Scientist: The target is bis(5'-nucleosyl)-tetraphosphatase [asymmetrical] from a Planctomycetota bacterium: MPGVAVPVPPNRRPARGTPEDPIWGAGVIVWRPAAAGPEFLLLRNALHRTWGFAKGHMDREDDDLEQTALRELAEETGLRLRPTDLLPGFADVSSYRPGRRWKRVVLFLARLPDGAEILPSEEHDRFGWFGSEAALERLHHQELKRSLIRAVWRLGLESPAR

The starting nanobody, numbered sequentially along its chain, is: DVQLVESGGGLVQAGGSLGLSCAASGTSISDGTVGWYRQAPGKQREMVATSVRADLLLYADSAKGRFTISRDNAKNTVYLQMNSLKPEDTAVYYCNYFIPGDGVGNDDYWGQGTQVTVSS

Folding the sequences together gives this model.
Amino acid sequence: MPGVAVPVPPNRRPARGTPEDPIWGAGVIVWRPAAAGPEFLLLRNALHRTWGFAKGHMDREDDDLEQTALRELAEETGLRLRPTDLLPGFADVSSYRPGRRWKRVVLFLARLPDGAEILPSEEHDRFGWFGSEAALERLHHQELKRSLIRAVWRLGLESPAR
Amino acid sequence: DVQLVESGGGLVQAGGSLGLSCAASGTSISDGTVGWYRQAPGKQREMVATSVRADLLLYADSAKGRFTISRDNAKNTVYLQMNSLKPEDTAVYYCNYFIPGDGVGNDDYWGQGTQVTVSS
């Protein structure tokens, strides 16, 4: 679906963490083809013991949220993707308040490049490749489950037998 | 102006069956993703079954082989047939709808829920 606009955060100094001025972040849902359908990369946070996607907060040096997502992906998994590796027209946006501050996270979608290996950072004590149902089971937060379902929906458009 | 109304909950003996319905208004479910979630007291809301599209269904491990999600796009209604019910299935069941291709914001719609109680 072309034309989904990637949100652009305000040109502001530190975010206040309110619904109107949230802390921005970005990440990438990485998938690979498998015999029973797509498999998704999940990482388990070593501290919180929760499964999620590679994502993190926007840094000052990031030009946009795509760069945030790609930087966080490389830091957390060793995968070095280019903006052209991100699926055009897919940008899943979630807003939530995990503590006292509102966050807004944009998740992009990318296929694992042939031959690429995952080298997780120390922030994550486990990773794995999970089919759609197994990934939904492992994802703790409803917002992440919704992001995965949107990815599954989008990938299903490319599989007419499905 | 989107509304989802669940019905069909109630009290049922373990091993029994129950069918839930969710009638949607204010939107067409044919363009979107519909699903069933449940929440037991003191627990987090969890996905039970999702119809990502009419021909693409996902189930939680706890539901596989026992529950069936289906939809009737002409009636704008989604169903959950629950068989072989266990006391652990006791929960409030919620219908959920969203347009997956939008990719913007938290624009899910939820019903008010219907109680399912499975007695030993």

Every structure and effect here comes from comparing computer predictions, with nothing measured.

What happens in the first round, with the binder's Leu58 to Lys, Gly105 to Ser and Asp108 to Tyr?

Colleague: Predicted binding is far weaker. The variant cannot be placed reliably, so I can only infer why. Leu58 in CDR2 lay against the target's Ser132, Glu133 and Leu136, and Asp108 in CDR3 paired with its Arg146. Lysine is less hydrophobic, and tyrosine lacks the negative charge.

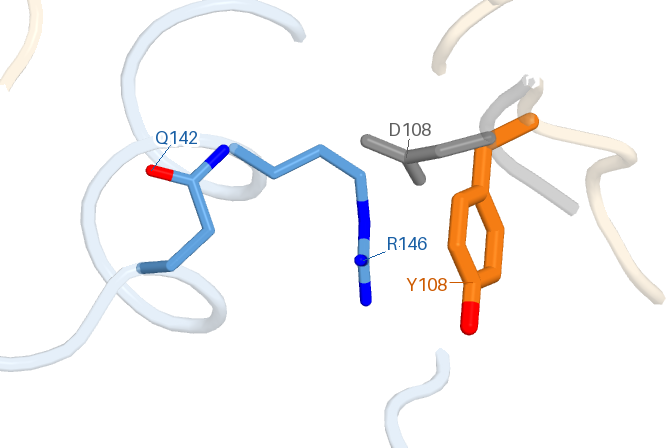
Asp108 to Tyr near target Gln142 and Arg146, with the old side chain gray, the new one orange and target residues blue. In every panel, a dashed line is a polar contact in that particular model; some don't hold up in repeat predictions, and the text doesn't count them.

Scientist: Back on the starting design, what about Thr33 to Ile, Val104 to Pro and Asn106 to Asp?

Colleague: Predicted affinity is essentially unchanged. Ile33 in CDR1 fits more closely against the target's Ile149 and Trp153, and Pro104 meets its Pro7 and Val93. But binder residues 103 and 106 lose hydrogen bonds to the target's backbone, perhaps cancelling the gain. The starting design stays.

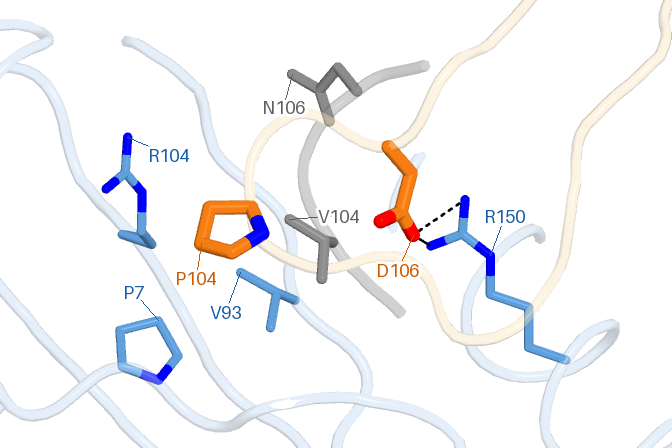
Asn106 to Asp and Val104 to Pro, with target Pro7, Val93 and Arg150.

Scientist: And Leu58 to Phe, Phe98 to Met and Asp102 to Arg?

Colleague: Predicted affinity increases greatly, making this the current lead. Phe58 covers the same helical patch as leucine, with a broader hydrophobic face. Met98 in CDR3 keeps the target's Arg146 and Ile149 but leaves Arg150, while position 102 remains peripheral. The binder also shifts, trading hydrogen bonds with target Glu133 and Glu137 for ones from its Asp31 to Trp153 and its Tyr37 to Arg146. No single mutation can be credited.

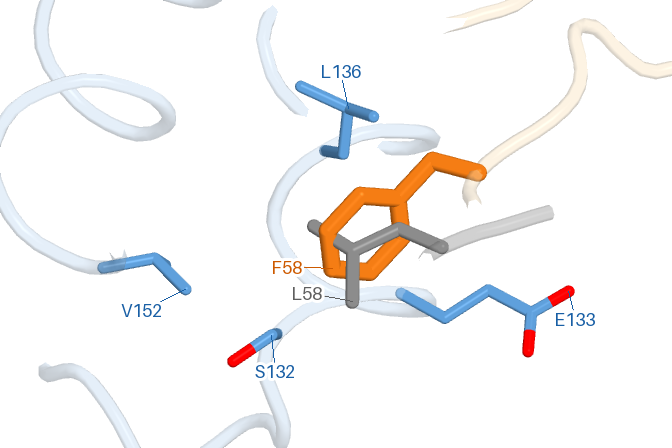
Leu58 to Phe, with target Ser132, Glu133, Leu136 and Val152.

Scientist: From there, how do Asp31 to Thr, Asn96 to Asp and Asp108 to Asn fare?

Colleague: They weaken predicted binding and are dropped. Thr31 preserves the backbone hydrogen bond to the target's Trp153. Asp96 gains a salt bridge to target Arg146, but neutral Asn108 gives up those to Arg146 and Arg150, suggesting the negative charge is better placed at 108.

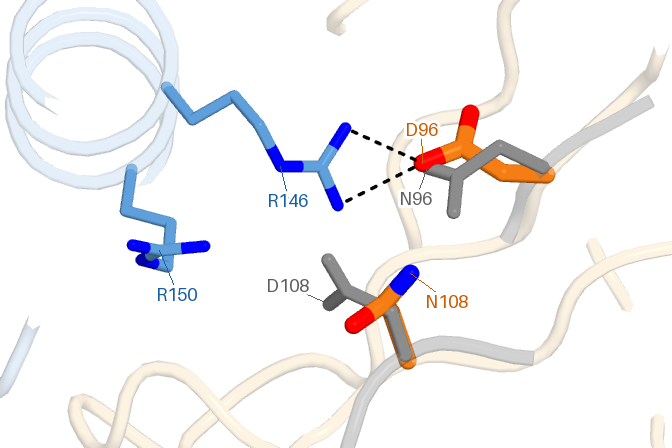
Asp108 to Asn and Asn96 to Asp, with target Arg146 and Arg150.

Scientist: What about Gly32 to Ser and Leu56 to Lys?

Colleague: Predicted binding is stronger, and both join the current lead. Ser32, like glycine, only grazes the target's Trp153. Lys56 in CDR2 still brushes target Val152 and now approaches Ser132 and Glu133, where positive charge may help, though no salt bridge appears. The binder's Phe58 also gains contact with target Ile149.

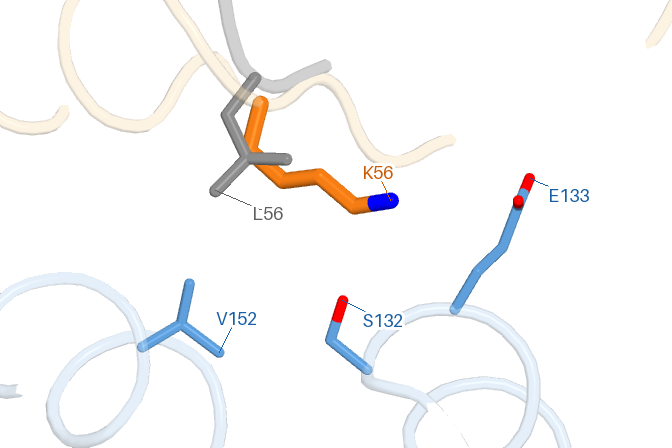
Leu56 to Lys, with target Ser132, Glu133 and Val152.

Scientist: Then Arg53 to Ile, Pro100 to Leu and Val104 to Arg?

Colleague: Predicted affinity holds about level, so the current lead stays. Ile53 still rests on the target's Trp153, but loses arginine's hydrogen bond to that backbone and its contact with Leu157. Leu100 extends from Trp153 to target Arg150 and Arg154, possibly compensating. The new arginine at 104 finds no lasting partner.

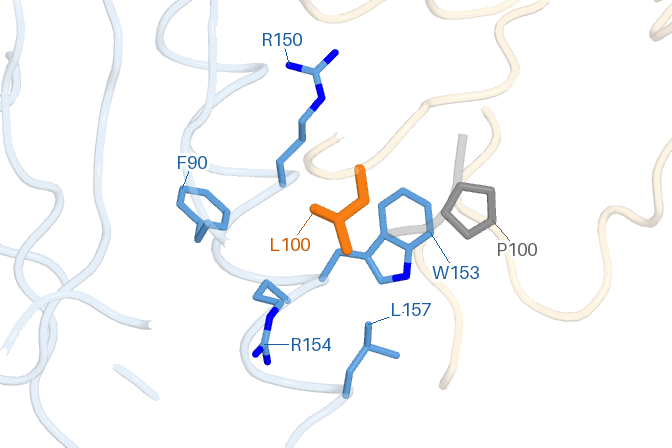
Pro100 to Leu, with target Arg150, Trp153 and Arg154.

Scientist: What do Pro100 to Val, Val104 to Ala and Asn106 to Val do?

Colleague: Predicted affinity decreases, and none is kept. Val100 adds contact with the target's Arg150 and Ala104 settles against its Val93, while Val106 loses a faint touch on Arg150. The cost may lie elsewhere: the binder's Asp108 no longer pairs with Arg150, and its Trp110 leaves Arg146.

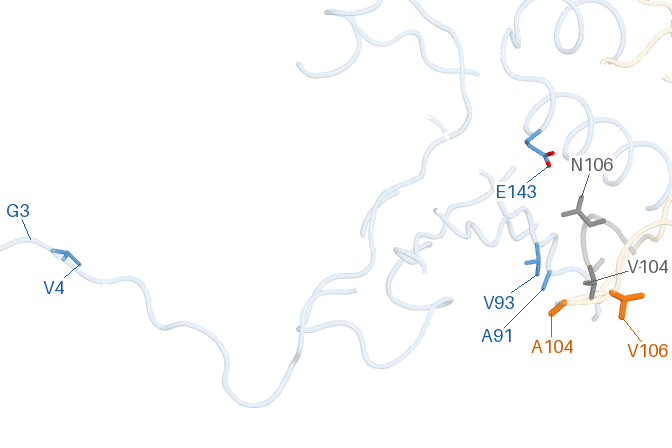
Val104 to Ala and Asn106 to Val, with target Val4, Ala91 and Val93.

Scientist: And Asp31 to Glu, Val52 to Trp and Arg102 to Lys?

Colleague: Predicted binding becomes much weaker. Val52 in CDR2 nestled against the target's Val152 and Trp153; the larger tryptophan lies against Leu136, Ile149 and Val152 instead. Binder residues 31 and 53 both lose their hydrogen bonds to Trp153, so the bulk may disturb the fit. Lys102 makes only glancing contacts.

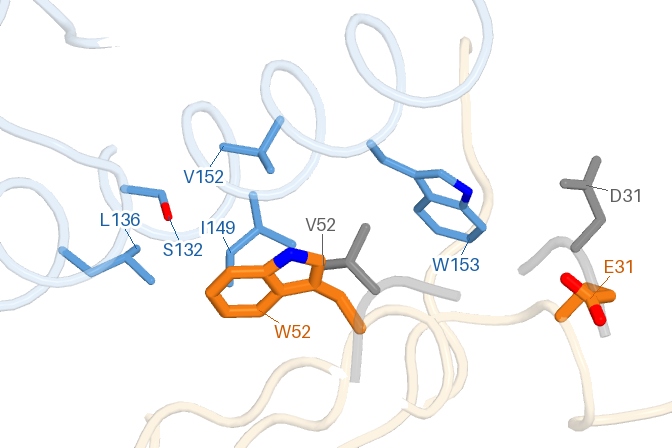
Val52 to Trp and Asp31 to Glu, with target Leu136, Ile149, Val152 and Trp153.

Scientist: On the same current lead, what about Arg53 to Thr and Phe58 to Ser?

Colleague: Predicted affinity falls steeply, with no trustworthy binding arrangement. Phe58 spanned the target's Leu136, Ile149 and Val152, which small, polar serine is unlikely to cover. Since position 53 accepted isoleucine earlier, I suspect the missing ring, though these mutations aren't separated.

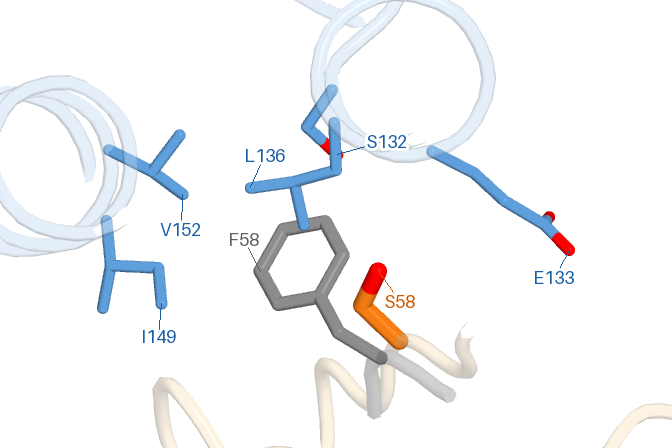
Phe58 to Ser, with target Leu136, Ile149 and Val152.

Scientist: How about Ser32 to Gly, Val52 to Pro and Gly101 to Val?

Colleague: These make predicted binding far weaker. Pro52 keeps valine's contacts with the target's Val152 and Trp153, while Gly32 and Val101 hardly engage. However, the binder's Arg53 loses its hydrogen bond to Trp153, and its Phe58 leaves Ile149. Proline's constrained backbone may distort CDR2.

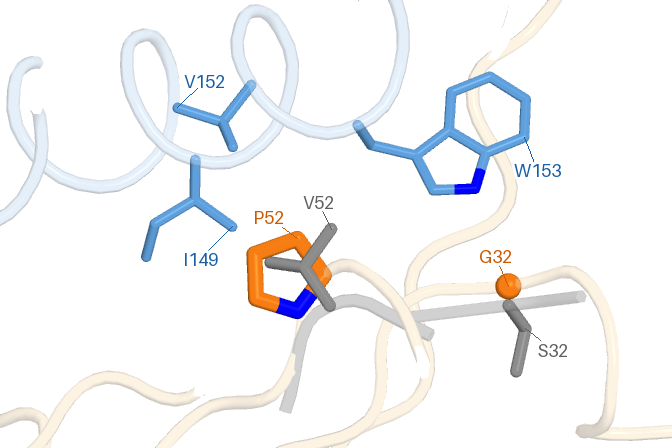
Val52 to Pro and Ser32 to Gly, with target Ile149, Val152 and Trp153.

Scientist: What happens with Met98 to Arg, Arg102 to Ile and Gly105 to Asp?

Colleague: Predicted affinity decreases sharply, and the complex is too uncertain to read. Met98 lay against the target's Arg146 and Ile149, so arginine would plausibly put positive charge beside positive charge. Binder positions 102 and 105 had little contact to lose, although loop shape could matter.

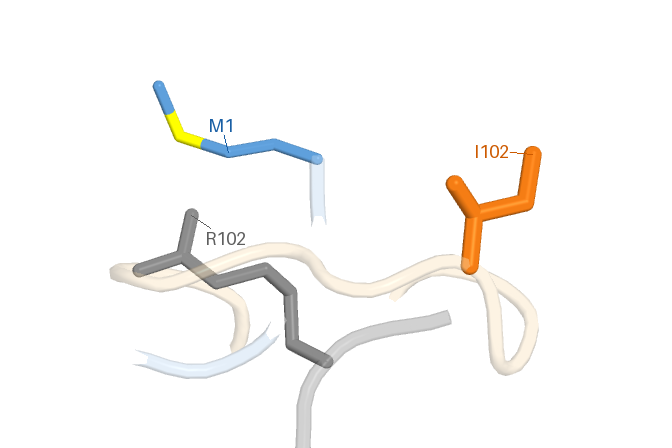
Arg102 to Ile, with target Met1.

Scientist: And Asp31 to Glu, Thr33 to Glu and Arg53 to Lys?

Colleague: Predicted binding is much weaker, without a dependable model of the complex. All three positions bordered the target's Trp153, with Asp31 and Arg53 hydrogen bonding to it. Glu33 would bring charge near that ring and target Ile149, which may suit this hydrophobic surface poorly.

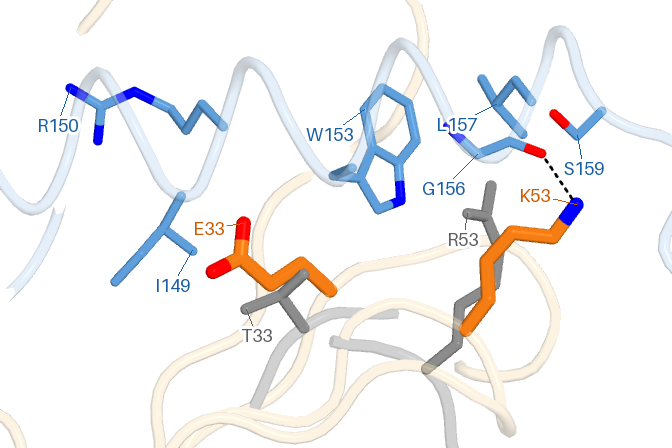
Arg53 to Lys and Thr33 to Glu, with target Ile149, Trp153 and Leu157.

Scientist: What about Ser32 to Pro and Gly103 to Glu?

Colleague: There is a large decrease in predicted affinity. Pro32 loses a light touch on the target's Trp153, Glu103 skims its Val4 and Ala5 instead of Ala91 and Val93, and the binder's Phe58 leaves Ile149. These modest changes don't explain so large a drop.

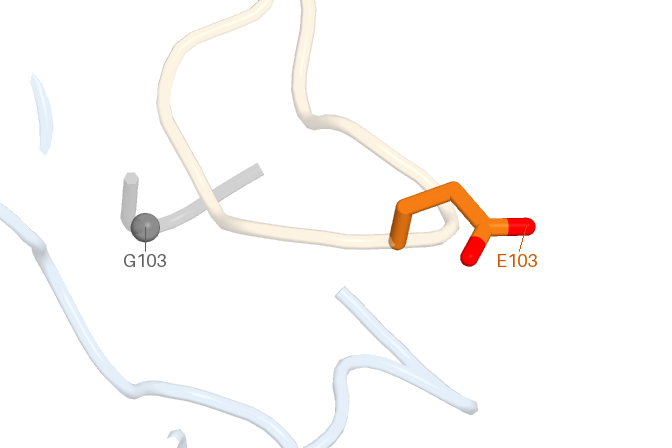
Gly103 to Glu, with no target residue close enough to draw.

Scientist: How do Val52 to Arg, Phe58 to Met and Met98 to Leu compare?

Colleague: Predicted binding is far weaker, and no reliable placement emerges. Together, the original side chains covered the target's Leu136, Ile149, Val152 and Trp153. Arginine adds charge and bulk there, and methionine lacks phenylalanine's flat face; either could hurt, as could the branching of Leu98.

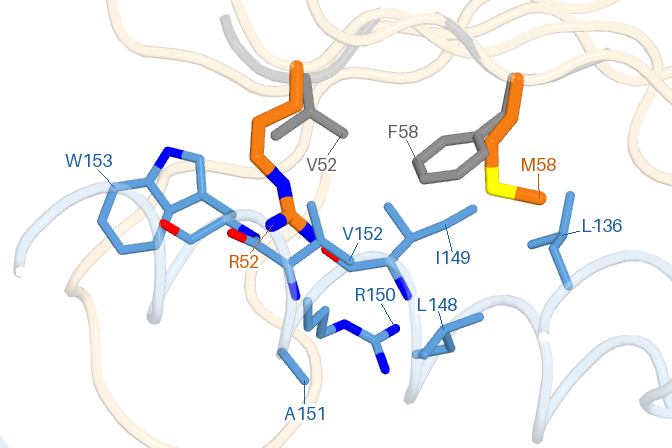
Val52 to Arg and Phe58 to Met, with target Leu136, Ile149, Val152 and Trp153.

Scientist: And Asp31 to Leu, Thr33 to Ile and Met98 to Leu?

Colleague: Predicted affinity drops substantially. Ile33 presses closer to the target's Ile149, Arg150 and Trp153, but Leu98 trades Arg146 and Ile149 for Arg150. Binder residues 31 and 53 lose their hold on Trp153, and Asp108 its salt bridge to Arg150. New hydrogen bonds from the binder's Asn96 and Asn106 apparently cannot compensate.

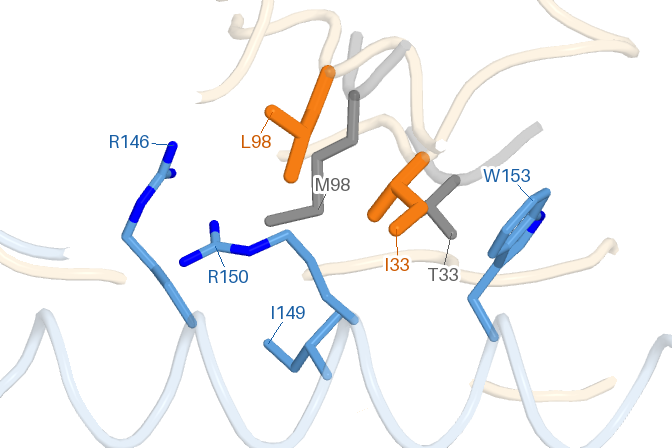
Met98 to Leu and Thr33 to Ile, with target Arg146, Ile149, Arg150 and Trp153.

Scientist: What about Phe58 to Val, Asn96 to Leu and Val104 to Tyr?

Colleague: Predicted binding weakens greatly. Of the target patch beneath Phe58, the smaller valine retains only Leu136. Leu96 makes no stable contact, and the binder's Asp31 and Tyr37 lose their hydrogen bonds. Tyr104 newly reaches the target's Trp24 and Arg104, seemingly a poor exchange for the helical contacts.

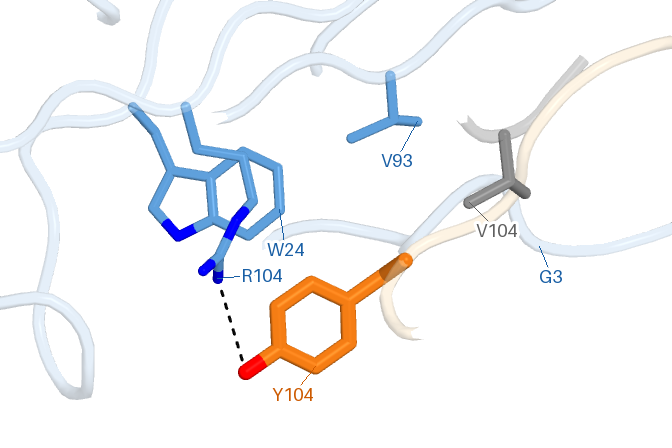
Val104 to Tyr, with target Trp24, Val93 and Arg104.

Scientist: Which design comes out best overall?

Colleague: The one from round five, carrying Gly32 to Ser, Leu56 to Lys, Leu58 to Phe, Phe98 to Met and Asp102 to Arg. Its predicted binding is far stronger than the start's, with a confidently modelled interface: DVQLVESGGGLVQAGGSLGLSCAASGTSISDSTVGWYRQAPGKQREMVATSVRADKLFYADSAKGRFTISRDNAKNTVYLQMNSLKPEDTAVYYCNYMIPGRGVGNDDYWGQGTQVTVSS

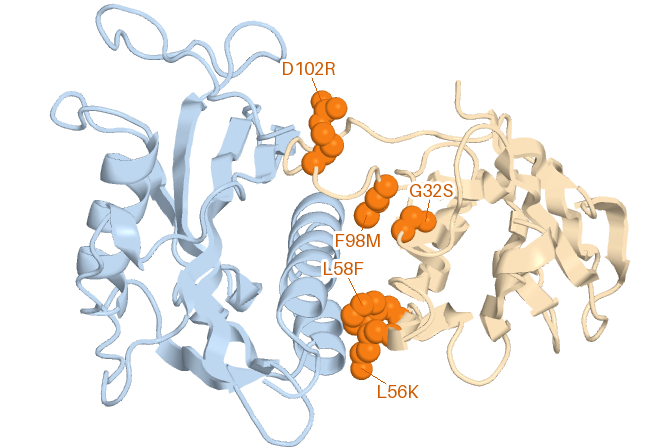
The whole final complex, with the target pale blue, the binder pale orange and side chains that differ from the start as orange spheres.

Scientist: So what does this target want from a binder?

Colleague: The predictions favor hydrophobic coverage of the target's helical Leu136, Ile149, Val152 and Trp153. On the binder, that means a broad ring at 58, compact valine at 52, flexible methionine at 98 and a nonpolar residue such as proline at 100. Around that core, they favor Asp108 pairing with the target's Arg146 and Arg150, framework Tyr37 and Trp110 against Arg146, and hydrogen bonds from binder positions 31 and 53 to Trp153, though the latter can be traded for other contacts.

They disfavor shrinking 58, putting bulk or proline at 52, adding charge within the hydrophobic patch and neutralizing 108. Extra contacts from the CDR3 tip around 104 bring no evident predicted gain. Because the mutations always come in groups, each of these preferences remains an inference.